The starting design was a 66-residue minibinder of three helices, modelled against an acyltransferase with its second helix lying along a largely hydrophobic surface of the target. Nothing here was measured in the laboratory: all structures and binding effects are computational predictions.

Target sequence: MSGHWQSRPEGGGHFALWLIRSIALVCGRTLARLSLYPITAYFYLRRAPERQASKQYLARVLGRPPTRREVFDHLWCFAAITLDRVYLLARGDDDFVVETDGLDLLDAHIAKRQGVLLIGSHLGSFEALRALSTRRPEVSLRVVLDKQKTPAMTALLEALAPEIGAGVIDASRDGTSITLAMAEACQAGSLVALLADRGREHEALHHVPFLGRPAPFPVGPWLLAHALQVPVMLCFGLYLGGNRYRLIFEPVAERVSIPRAERAAALDALIAHYALRLEHYARIAPTNWFNFYDFWQQDLRAPAGAGPADAGRRVDA

Starting binder sequence: MKSVEELIDEVVEEIMKLWEQGNLAAAFFAAMILFGEIMFGDYTGDKEQQRKYLRELKEILRRVRQ

Here is the predicted structure of the unmutated complex.
């Protein structure tokens, strides 16, 4: 019996998701959410680094030291959104109220069957975008994920929502392959979604102000936007408590232009705007941004090339 | 050194042993904690830390099963 699992080609990720989905469906959402209090207490007590990262983030977004309750609530919100991914992926938005803001501009592009690049973040639940495809079966959504950095998460998506998993554009491949796949999806009129608040290993980063301190953001998403020459919109999926989510769509440009002669300035402007909007929504929903490491220090731990002197010079500018 | 995926498999094995014993409450909480460990790894990006927490969870479950 137990040896079967170790030899299965799918690995423990698929079986773990089957197990979690089965438990969530049997218990129902209300009982599962009640269980999150002792589960969050387990994480609060055992995960000091994540607790400290939460405290630092909350201090910045609130403008004051957080209480212990606020740190606990941040972790609880992570657990609650994580649980809701099971329901959102398995059942669509049947159990949820999904409000929209700015959807009319996105609808204009969908009506023209025009591909759109949606640039999101780890704020709230990017998975709330599934509500668009559930409500609007004519809408095709493709997601860009780094399968090598998150193989267990990729297996989670494949087990719970295989149509989404089959359509994933794998960001672990070379940049030419990623760009071609995204271009083909956009040419077919699909919405292509990616997250822009974290870089791949060895990816170029630019520092822009974020929550009162320069923070590193990847340039890659904006270079892809420039290469694709399709409309670009920001997308946020805020968790509002209970069973309520809000999808927010904000235009960036009909076409992103990064002239070679002005490349650094153009990238800084695009990334600074993105960071400003991310900051705005993080202040509206402080428990929604899940930064469980020192986000502002991540370049100092990169294995290649970037020295403290380069980072310090950037910060001084 | 065991991969994150291998450690997840080992935790799942311990969960299934709790289930076979009839300890459904422990199996339930272990599955939910495992899901949280998987998701924290995605948000921290620290695979060594994730392996550490998965090993700790596995040992806790083994002791609970006894």
């Amino acid at each position: 019996m137990s040896g079967h699992w170790q030899s299965r080609p799918e690995g423990g990720g698929h079986f773990a998701l089957w197990l979690i989905r089965s438990i969530a469906l049997v218990c129902g959402r209300t009982l599962a959410r009640l269980s999150l209090y002792p589960i969050t207490a387990y994480f609060y007590l055992r995960r000091a680094p994540e607790r400290q990262a939460s405290k630092q983030y909350l201090a910045r977004v609130l403008g004051r030291p957080p209480t212990r309750r606020e740190v606990f609530d941040h972790l609880w919100c992570f657990a609650a959104i994580t649980l809701d991914r099971v329901y959102l992926l398995a059942r669509g938005d049947d159990d949820f109220v999904v409000e929209t803001d700015g959807l009319d501009l996105l609808d204009a592009h969908i009506a023209k069957r025009q591909g759109v690049l949606l640039i999101g973040s780890h704020l709230g639940s990017f998975e709330a975008l599934r509500a668009l495809s559930t409500r609007r079966p004519e809408v095709s959504l493709r997601v860009v994920l780094d399968k090598q950095k998150t193989p267990a998460m990729t297996a989670l998506l494949e087990a719970l929502a295989p149509e989404i998993g089959a359509g994933v554009i794998d960001a672990s491949r070379d940049g030419t392959s990623i760009t071609l796949a995204m271009a083909e999806a956009c040419q077919a009129g699909s919405l292509v979604a990616l997250l822009a608040d974290r870089g791949r290993e060895h990816e170029a980063l630019h520092h822009v102000p974020f929550l009162g301190r320069p923070a590193p953001f990847p340039v890659g998403p904006w270079l892809l936007a420039h290469a694709l020459q399709v409309p670009v919109m920001l997308c946020f999926g805020l968790y509002l408590g209970g069973n309520r989510y809000r999808l927010i769509f904000e235009p960036v440009a009909e076409r992103v232009s990064i002239p070679r002669a002005e490349r650094a300035a153009a990238l800084d402007a695009l990334i600074a705007h993105y960071a400003l909007r991310l900051e705005h929504y993080a202040r509206i929903a402080p428990t929604n941004w899940f930064n469980f490491y020192d986000f502002w220090q991540q370049d100092l731990r990169a294995p290649a090339g970037a020295g403290p002197a380069d980072a310090g010079r950037r910060v001084d500018a | 050194m065991k991969s994150v995926e291998e450690l997840i498999d080992e935790v799942v094995e311990e969960i299934m042993k709790l289930w076979e014993q009839g300890n459904l409450a422990a199996a339930f909480f272990a599955a939910m904690i495992l899901f949280g460990e998987i998701m924290f790894g995605d948000y921290t990006g620290d695979k060594e830390q994730q392996r550490k927490y998965l090993r700790e969870l596995k040992e806790i479950l083994r002791r609970v099963r006894q």

On the binder's second helix, Phe28, Phe29, Met32 and Ile33 covered a patch that included target Ile23, Ser35, Ile39 and Phe43. Further along, binder Phe35, Met39, Phe40 and Tyr43 met the region around target Phe78, Thr82 and Arg85. The first helix lay against target Trp5, Phe15 and Ala16, and the third reached target Tyr42. Binder Glu37 and Glu56 formed salt bridges with target Arg47 and Arg46, respectively. This design served as the first lead.

## Variant 1: position 60

Mutating isoleucine 60 to valine left predicted binding unchanged. In the third helix, the isoleucine had rested against target Tyr42, whereas the shorter valine only grazed Tyr42 and Arg46. That contact apparently contributed little, and the starting design remained the current lead.

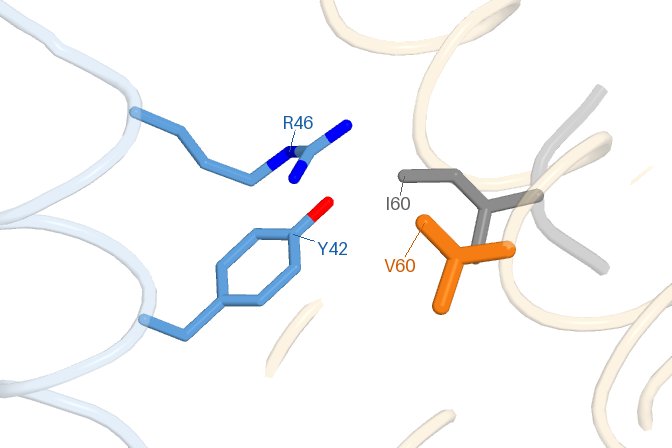
Isoleucine 60 to valine beside target Tyr42 and Arg46, with the old side chain in gray, the new one in orange and target residues in blue. Throughout, dashed lines are the polar contacts of just the one model drawn; the text follows the consensus of the predictions, so the two can differ.

## Variant 2: position 12

Valine 12 to threonine was expected neither to help nor to hurt, and was not kept. This first-helix valine had touched target Trp5, Phe15 and Ala16. Threonine, similar in shape but bearing a hydroxyl, retained only Phe15, suggesting that the site tolerated some polarity.

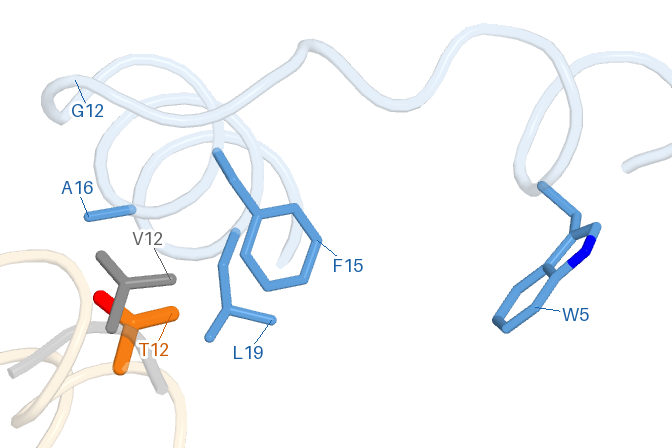
Valine 12 to threonine near target Trp5, Phe15 and Ala16.

## Variant 3: positions 35 and 37

Predicted binding was much weaker when phenylalanine 35 to aspartate was combined with glutamate 37 to aspartate, and both were discarded. Binder Phe35 had occupied a pocket lined by target Leu17, Ile20, Thr82, Val86 and Leu156. The binder now adopted a different pose, with Asp35 hydrogen-bonded to the backbone of target Ala152 and Met153. Binder Asp37 kept the salt bridge to target Arg47 but lost contact with Phe43. A carboxylate suits a nonpolar pocket poorly, which may explain the shift, although neither mutation was tested alone.

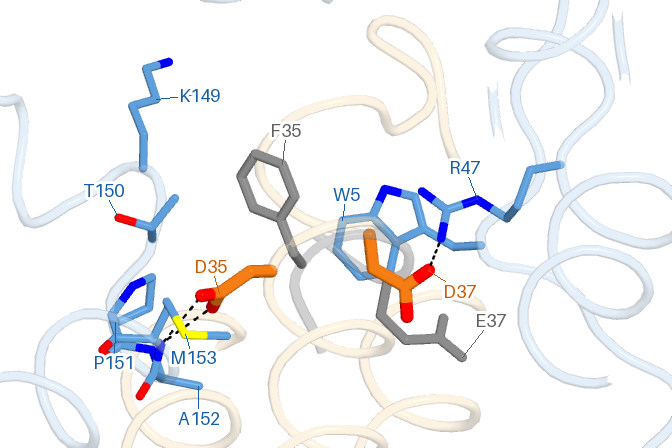
Phenylalanine 35 and glutamate 37 to aspartate, with the old binder laid onto the new pose near target Arg47, Thr150, Ala152 and Met153.

## Variant 4: position 12

With valine 12 changed to leucine, predicted binding stayed about the same. The larger side chain preserved the contacts with target Trp5, Phe15 and Ala16 and also reached Gly12. Elsewhere, binder Glu5 gained a hydrogen bond to the backbone of target Gly13, while binder Phe28 and Phe35 lost some packing. Extra bulk seemed to offer no net benefit, and valine stayed.

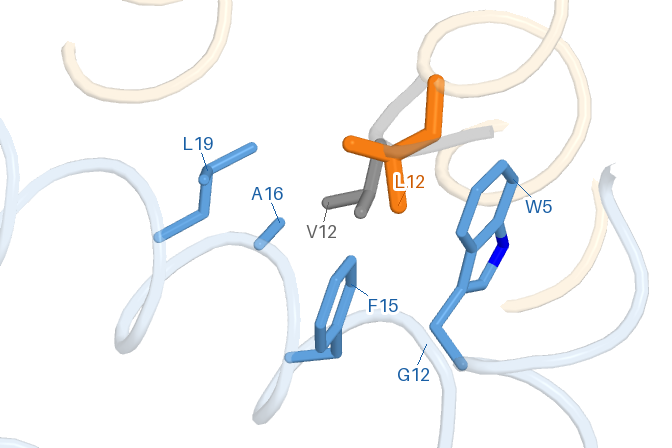
Valine 12 to leucine among target Trp5, Gly12, Phe15 and Ala16.

## Variant 5: positions 36 and 40

Glycine 36 to phenylalanine, together with phenylalanine 40 to asparagine, made no appreciable difference to predicted binding. The glycine had only brushed target Phe43, but the new ring reached Leu36, Ile39, Phe43, Ala79 and Thr82. One helical turn away, binder Phe40 had contacted target Phe43, Arg47, Glu50, Phe78 and Phe292, of which asparagine kept only Phe78. Packing gained at one position may have offset packing lost at the other. Neither mutation was carried forward.

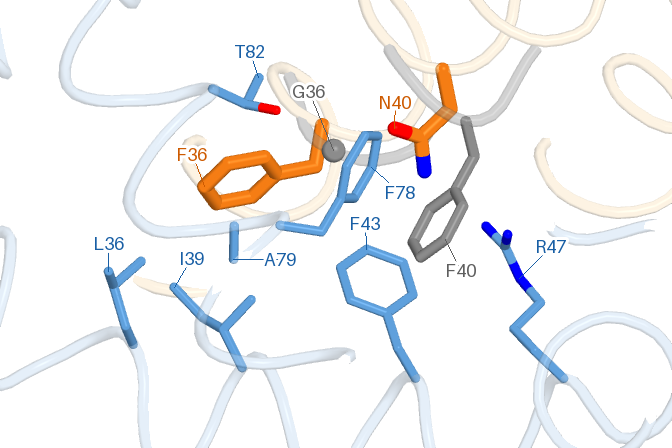
Glycine 36 to phenylalanine and phenylalanine 40 to asparagine, with target Ile39, Phe43, Phe78 and Thr82.

## Variant 6: position 56

The calculation disfavored glutamate 56 to lysine. The third-helix glutamate had paired with target Arg46, whereas lysine found no stable partner. Reversing the charge probably replaced an attraction with a repulsion, and the current lead kept its glutamate.

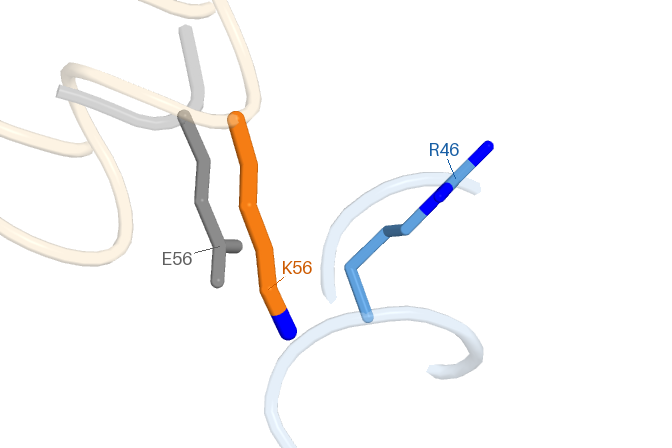
Glutamate 56 to lysine beside target Arg46.

## Variant 7: position 37

Glutamate 37 to isoleucine greatly reduced predicted binding and was dropped. Isoleucine still lay against target Phe43 but could not form the salt bridge to Arg47. Binder Glu56 now paired with that arginine, while binder Phe40 lost contact with it. The substitute pairing evidently did not compensate, suggesting that the acid was most useful at position 37.

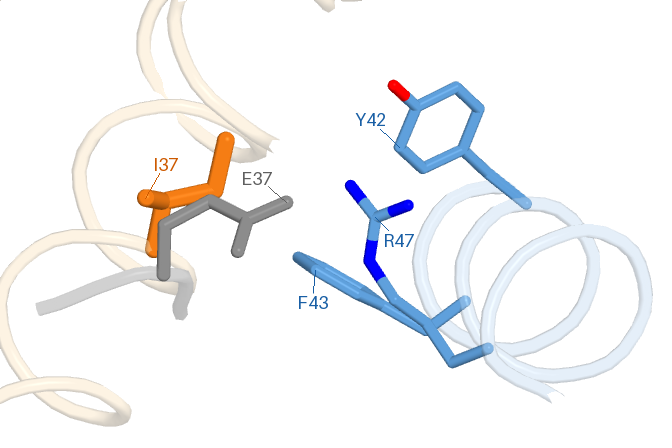
Glutamate 37 to isoleucine near target Tyr42, Phe43 and Arg47.

## Variant 8: position 31

Alanine 31 to serine improved predicted binding, and this variant became the current lead. In the second helix, alanine had made only glancing contact with target Ile20 and Ile23; serine did likewise and also grazed Leu19. Further along, binder Ile38 and Met39 gained contact with target Ala152. A subtle adjustment of the helix is possible, but the serine's own contacts did not explain the result.

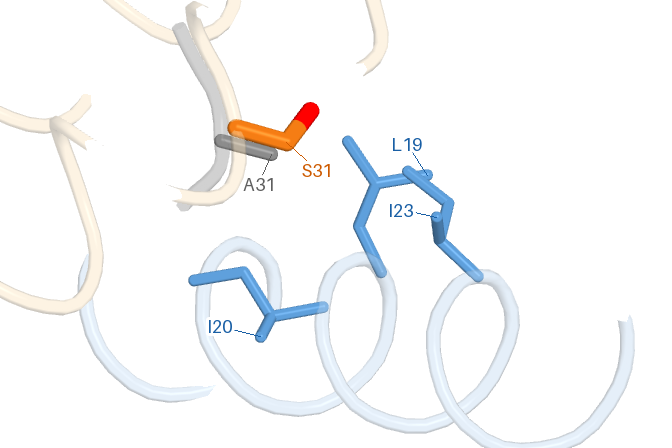
Alanine 31 to serine near target Leu19, Ile20 and Ile23.

## Variant 9: position 12

On the Ser31 lead, valine 12 to aspartate made predicted binding far weaker. Valine had rested on target Phe15 and Ala16. Aspartate hydrogen-bonded to their backbone and formed a salt bridge with target Arg8. Binder Ile15, Met16 and Trp19 gathered around target Phe15, but binder Phe28 lost target Cys27 and Ser35, and binder Met39 lost target Ala152. The new polar bonds may not have repaid the cost of stripping water from a charge and disturbing the second helix. Valine was retained.

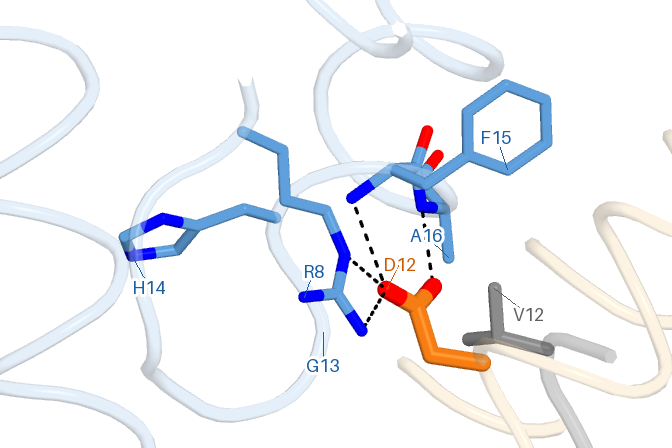
Valine 12 to aspartate with target Arg8, Gly13, Phe15 and Ala16.

## Variant 10: positions 16 and 45

The pairing of methionine 16 to arginine with glycine 45 to lysine was expected to hurt binding and was set aside. In the first helix, methionine had touched target Trp5, while arginine made no lasting contact. In the loop after the second helix, lysine reached target Tyr293 where glycine had had no steady partner. This variant could not show which mutation was responsible.

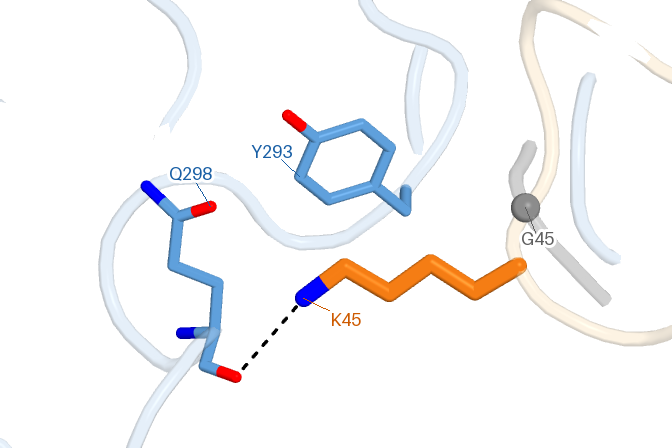
Glycine 45 to lysine near target Tyr293 and Gln298.

## Variant 11: positions 12 and 45

Valine 12 to aspartate plus glycine 45 to lysine was strongly disfavored by the calculation, so the current lead stood. Binder Asp12 again bonded to the backbone of target Phe15 and Ala16, and the second helix again lost packing, here against target Cys27, Ser35 and Ile39. Binder Lys45 touched target Val315 and hydrogen-bonded to the backbone of Gly199. Aspartate alone had already produced a large predicted loss, and the lysine did not rescue it.

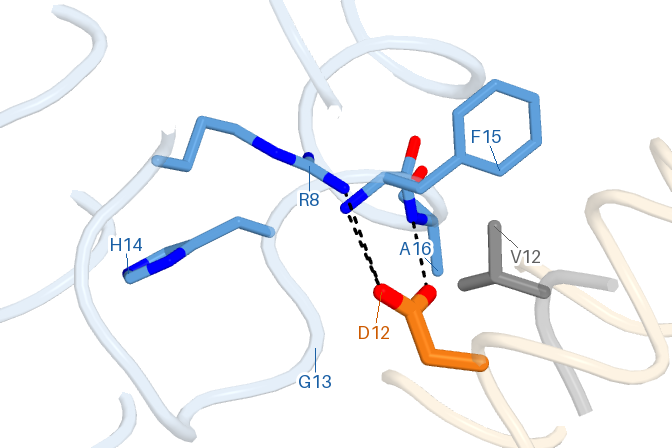
Valine 12 to aspartate beside target Gly13, His14, Phe15 and Ala16.

## Variant 12: positions 28 and 38

Phenylalanine 28 to tyrosine and isoleucine 38 to methionine together gave stronger predicted binding, and both joined Ser31 in the current lead. Tyrosine preserved the ring's contacts with target Ile23, Cys27 and Ser35 while adding a hydrogen bond to Ser35. Binder Ile38 had touched target Ala152; the longer, more flexible methionine instead reached Gly13 and Leu17. Binder Met39 and Phe40 also gained contact with target Arg85 and Leu75, respectively. The hydrogen bond, the new packing or both could account for the gain.

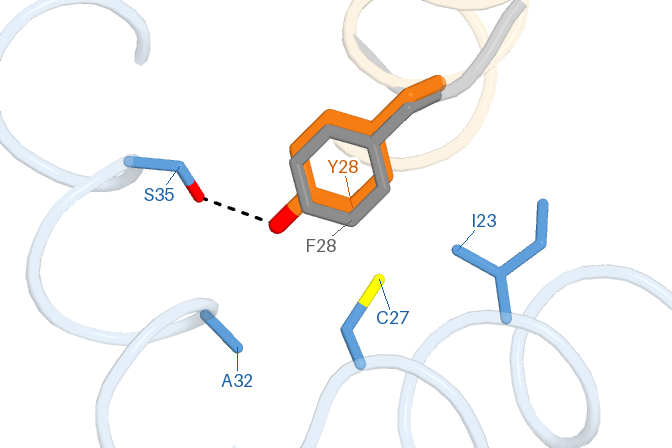
Phenylalanine 28 to tyrosine with target Ile23, Cys27, Ala32 and Ser35.

## Variant 13: position 45

Made alone on the updated lead, glycine 45 to lysine reduced predicted binding and was not adopted. Unlike glycine, lysine engaged the target, touching Tyr293 and hydrogen-bonding to Gln298. However, binder Tyr43 lost its backbone hydrogen bond to target Arg198. Glycine permits backbone angles that other residues resist, so its replacement may have strained the loop.

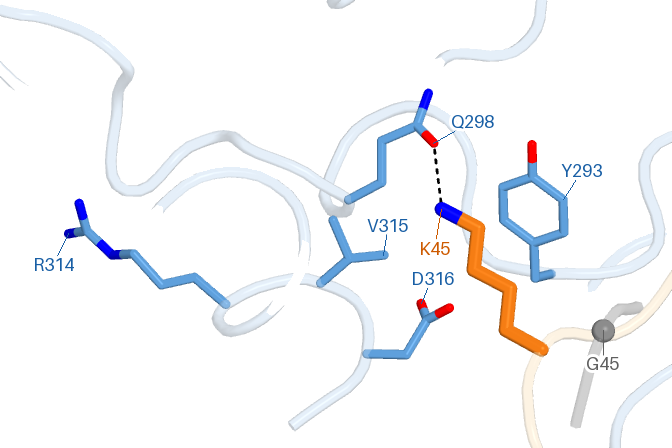
Glycine 45 to lysine near target Tyr293, Gln298 and Val315.

## Variant 14: position 35

Predicted binding was essentially unchanged by phenylalanine 35 to leucine, and the current lead kept its ring. Leucine maintained contact with target Ile20 and Thr82 but no longer reached Leu17, Val86 or Leu156. The pocket appeared to accept a smaller hydrophobic side chain without requiring an aromatic one.

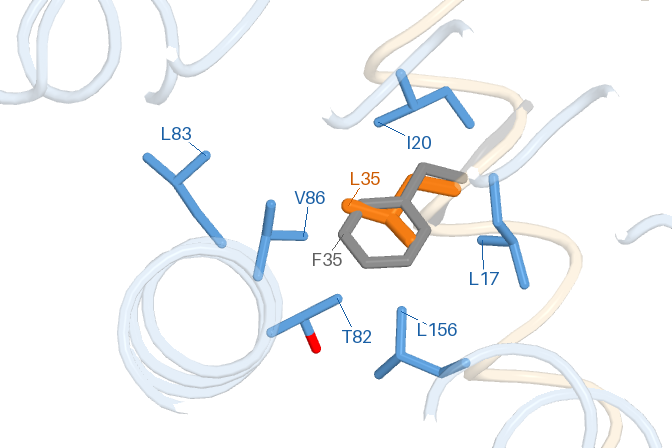
Phenylalanine 35 to leucine among target Leu17, Ile20, Thr82, Val86 and Leu156.

## Variant 15: position 5

The calculation was indifferent to glutamate 5 to aspartate, which was not kept. Near the start of the first helix, glutamate had just skimmed target Gly12, and the shorter aspartate made no persistent contact. Binder Ile60 gained contact with target Arg46, without evident benefit. Position 5 seemed peripheral to the interface.

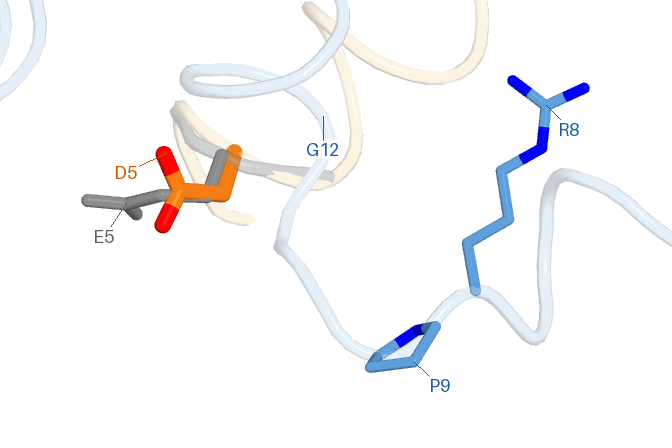
Glutamate 5 to aspartate near target Arg8, Pro9 and Gly12.

## The final design

The best design overall was variant 12, carrying phenylalanine 28 to tyrosine, alanine 31 to serine and isoleucine 38 to methionine. Its predicted binding was stronger than that of the starting design, and its interface was modelled with confidence.

Final binder sequence: MKSVEELIDEVVEEIMKLWEQGNLAAAYFASMILFGEMMFGDYTGDKEQQRKYLRELKEILRRVRQ

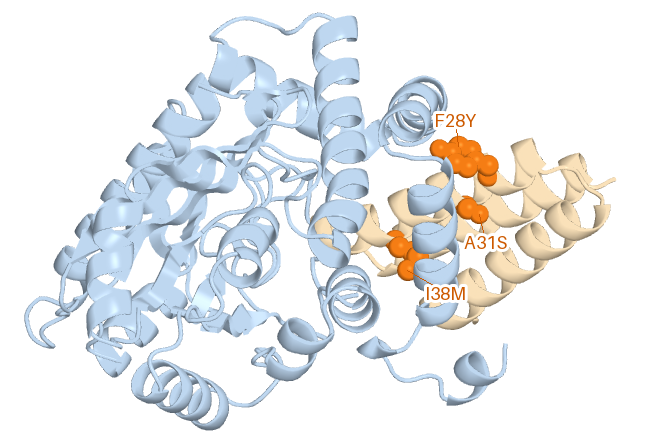
The whole final complex, with the target in pale blue, the binder in pale orange and the side chains that differ from the start as orange spheres.

## What this target wants from a binder

The predictions favored a largely hydrophobic second helix as the core of the interface. Binder Phe29, Met32 and Ile33 covered target Ile39, while binder Met39, Phe40 and Tyr43 occupied the region around target Phe78 and Arg85. Position 35 accepted phenylalanine or leucine, and losing the ring at 40 was tolerated when one was added at 36. Serine was favored at 31, as was tyrosine at 28 paired with methionine at 38. Beside this core, the predictions favored glutamates at 37 and 56, facing target Arg47 and Arg46. Valine, threonine and leucine all served at binder position 12, and shortening the side chain at 5 or 60 mattered little.

The predictions argued against replacing the acid at 37 with isoleucine, reversing the charge at 56, placing aspartate at 12 or at both 35 and 37, and exchanging the loop glycine at 45 for lysine. New hydrogen bonds alone were no guarantee of stronger predicted binding, particularly when established contacts were lost elsewhere.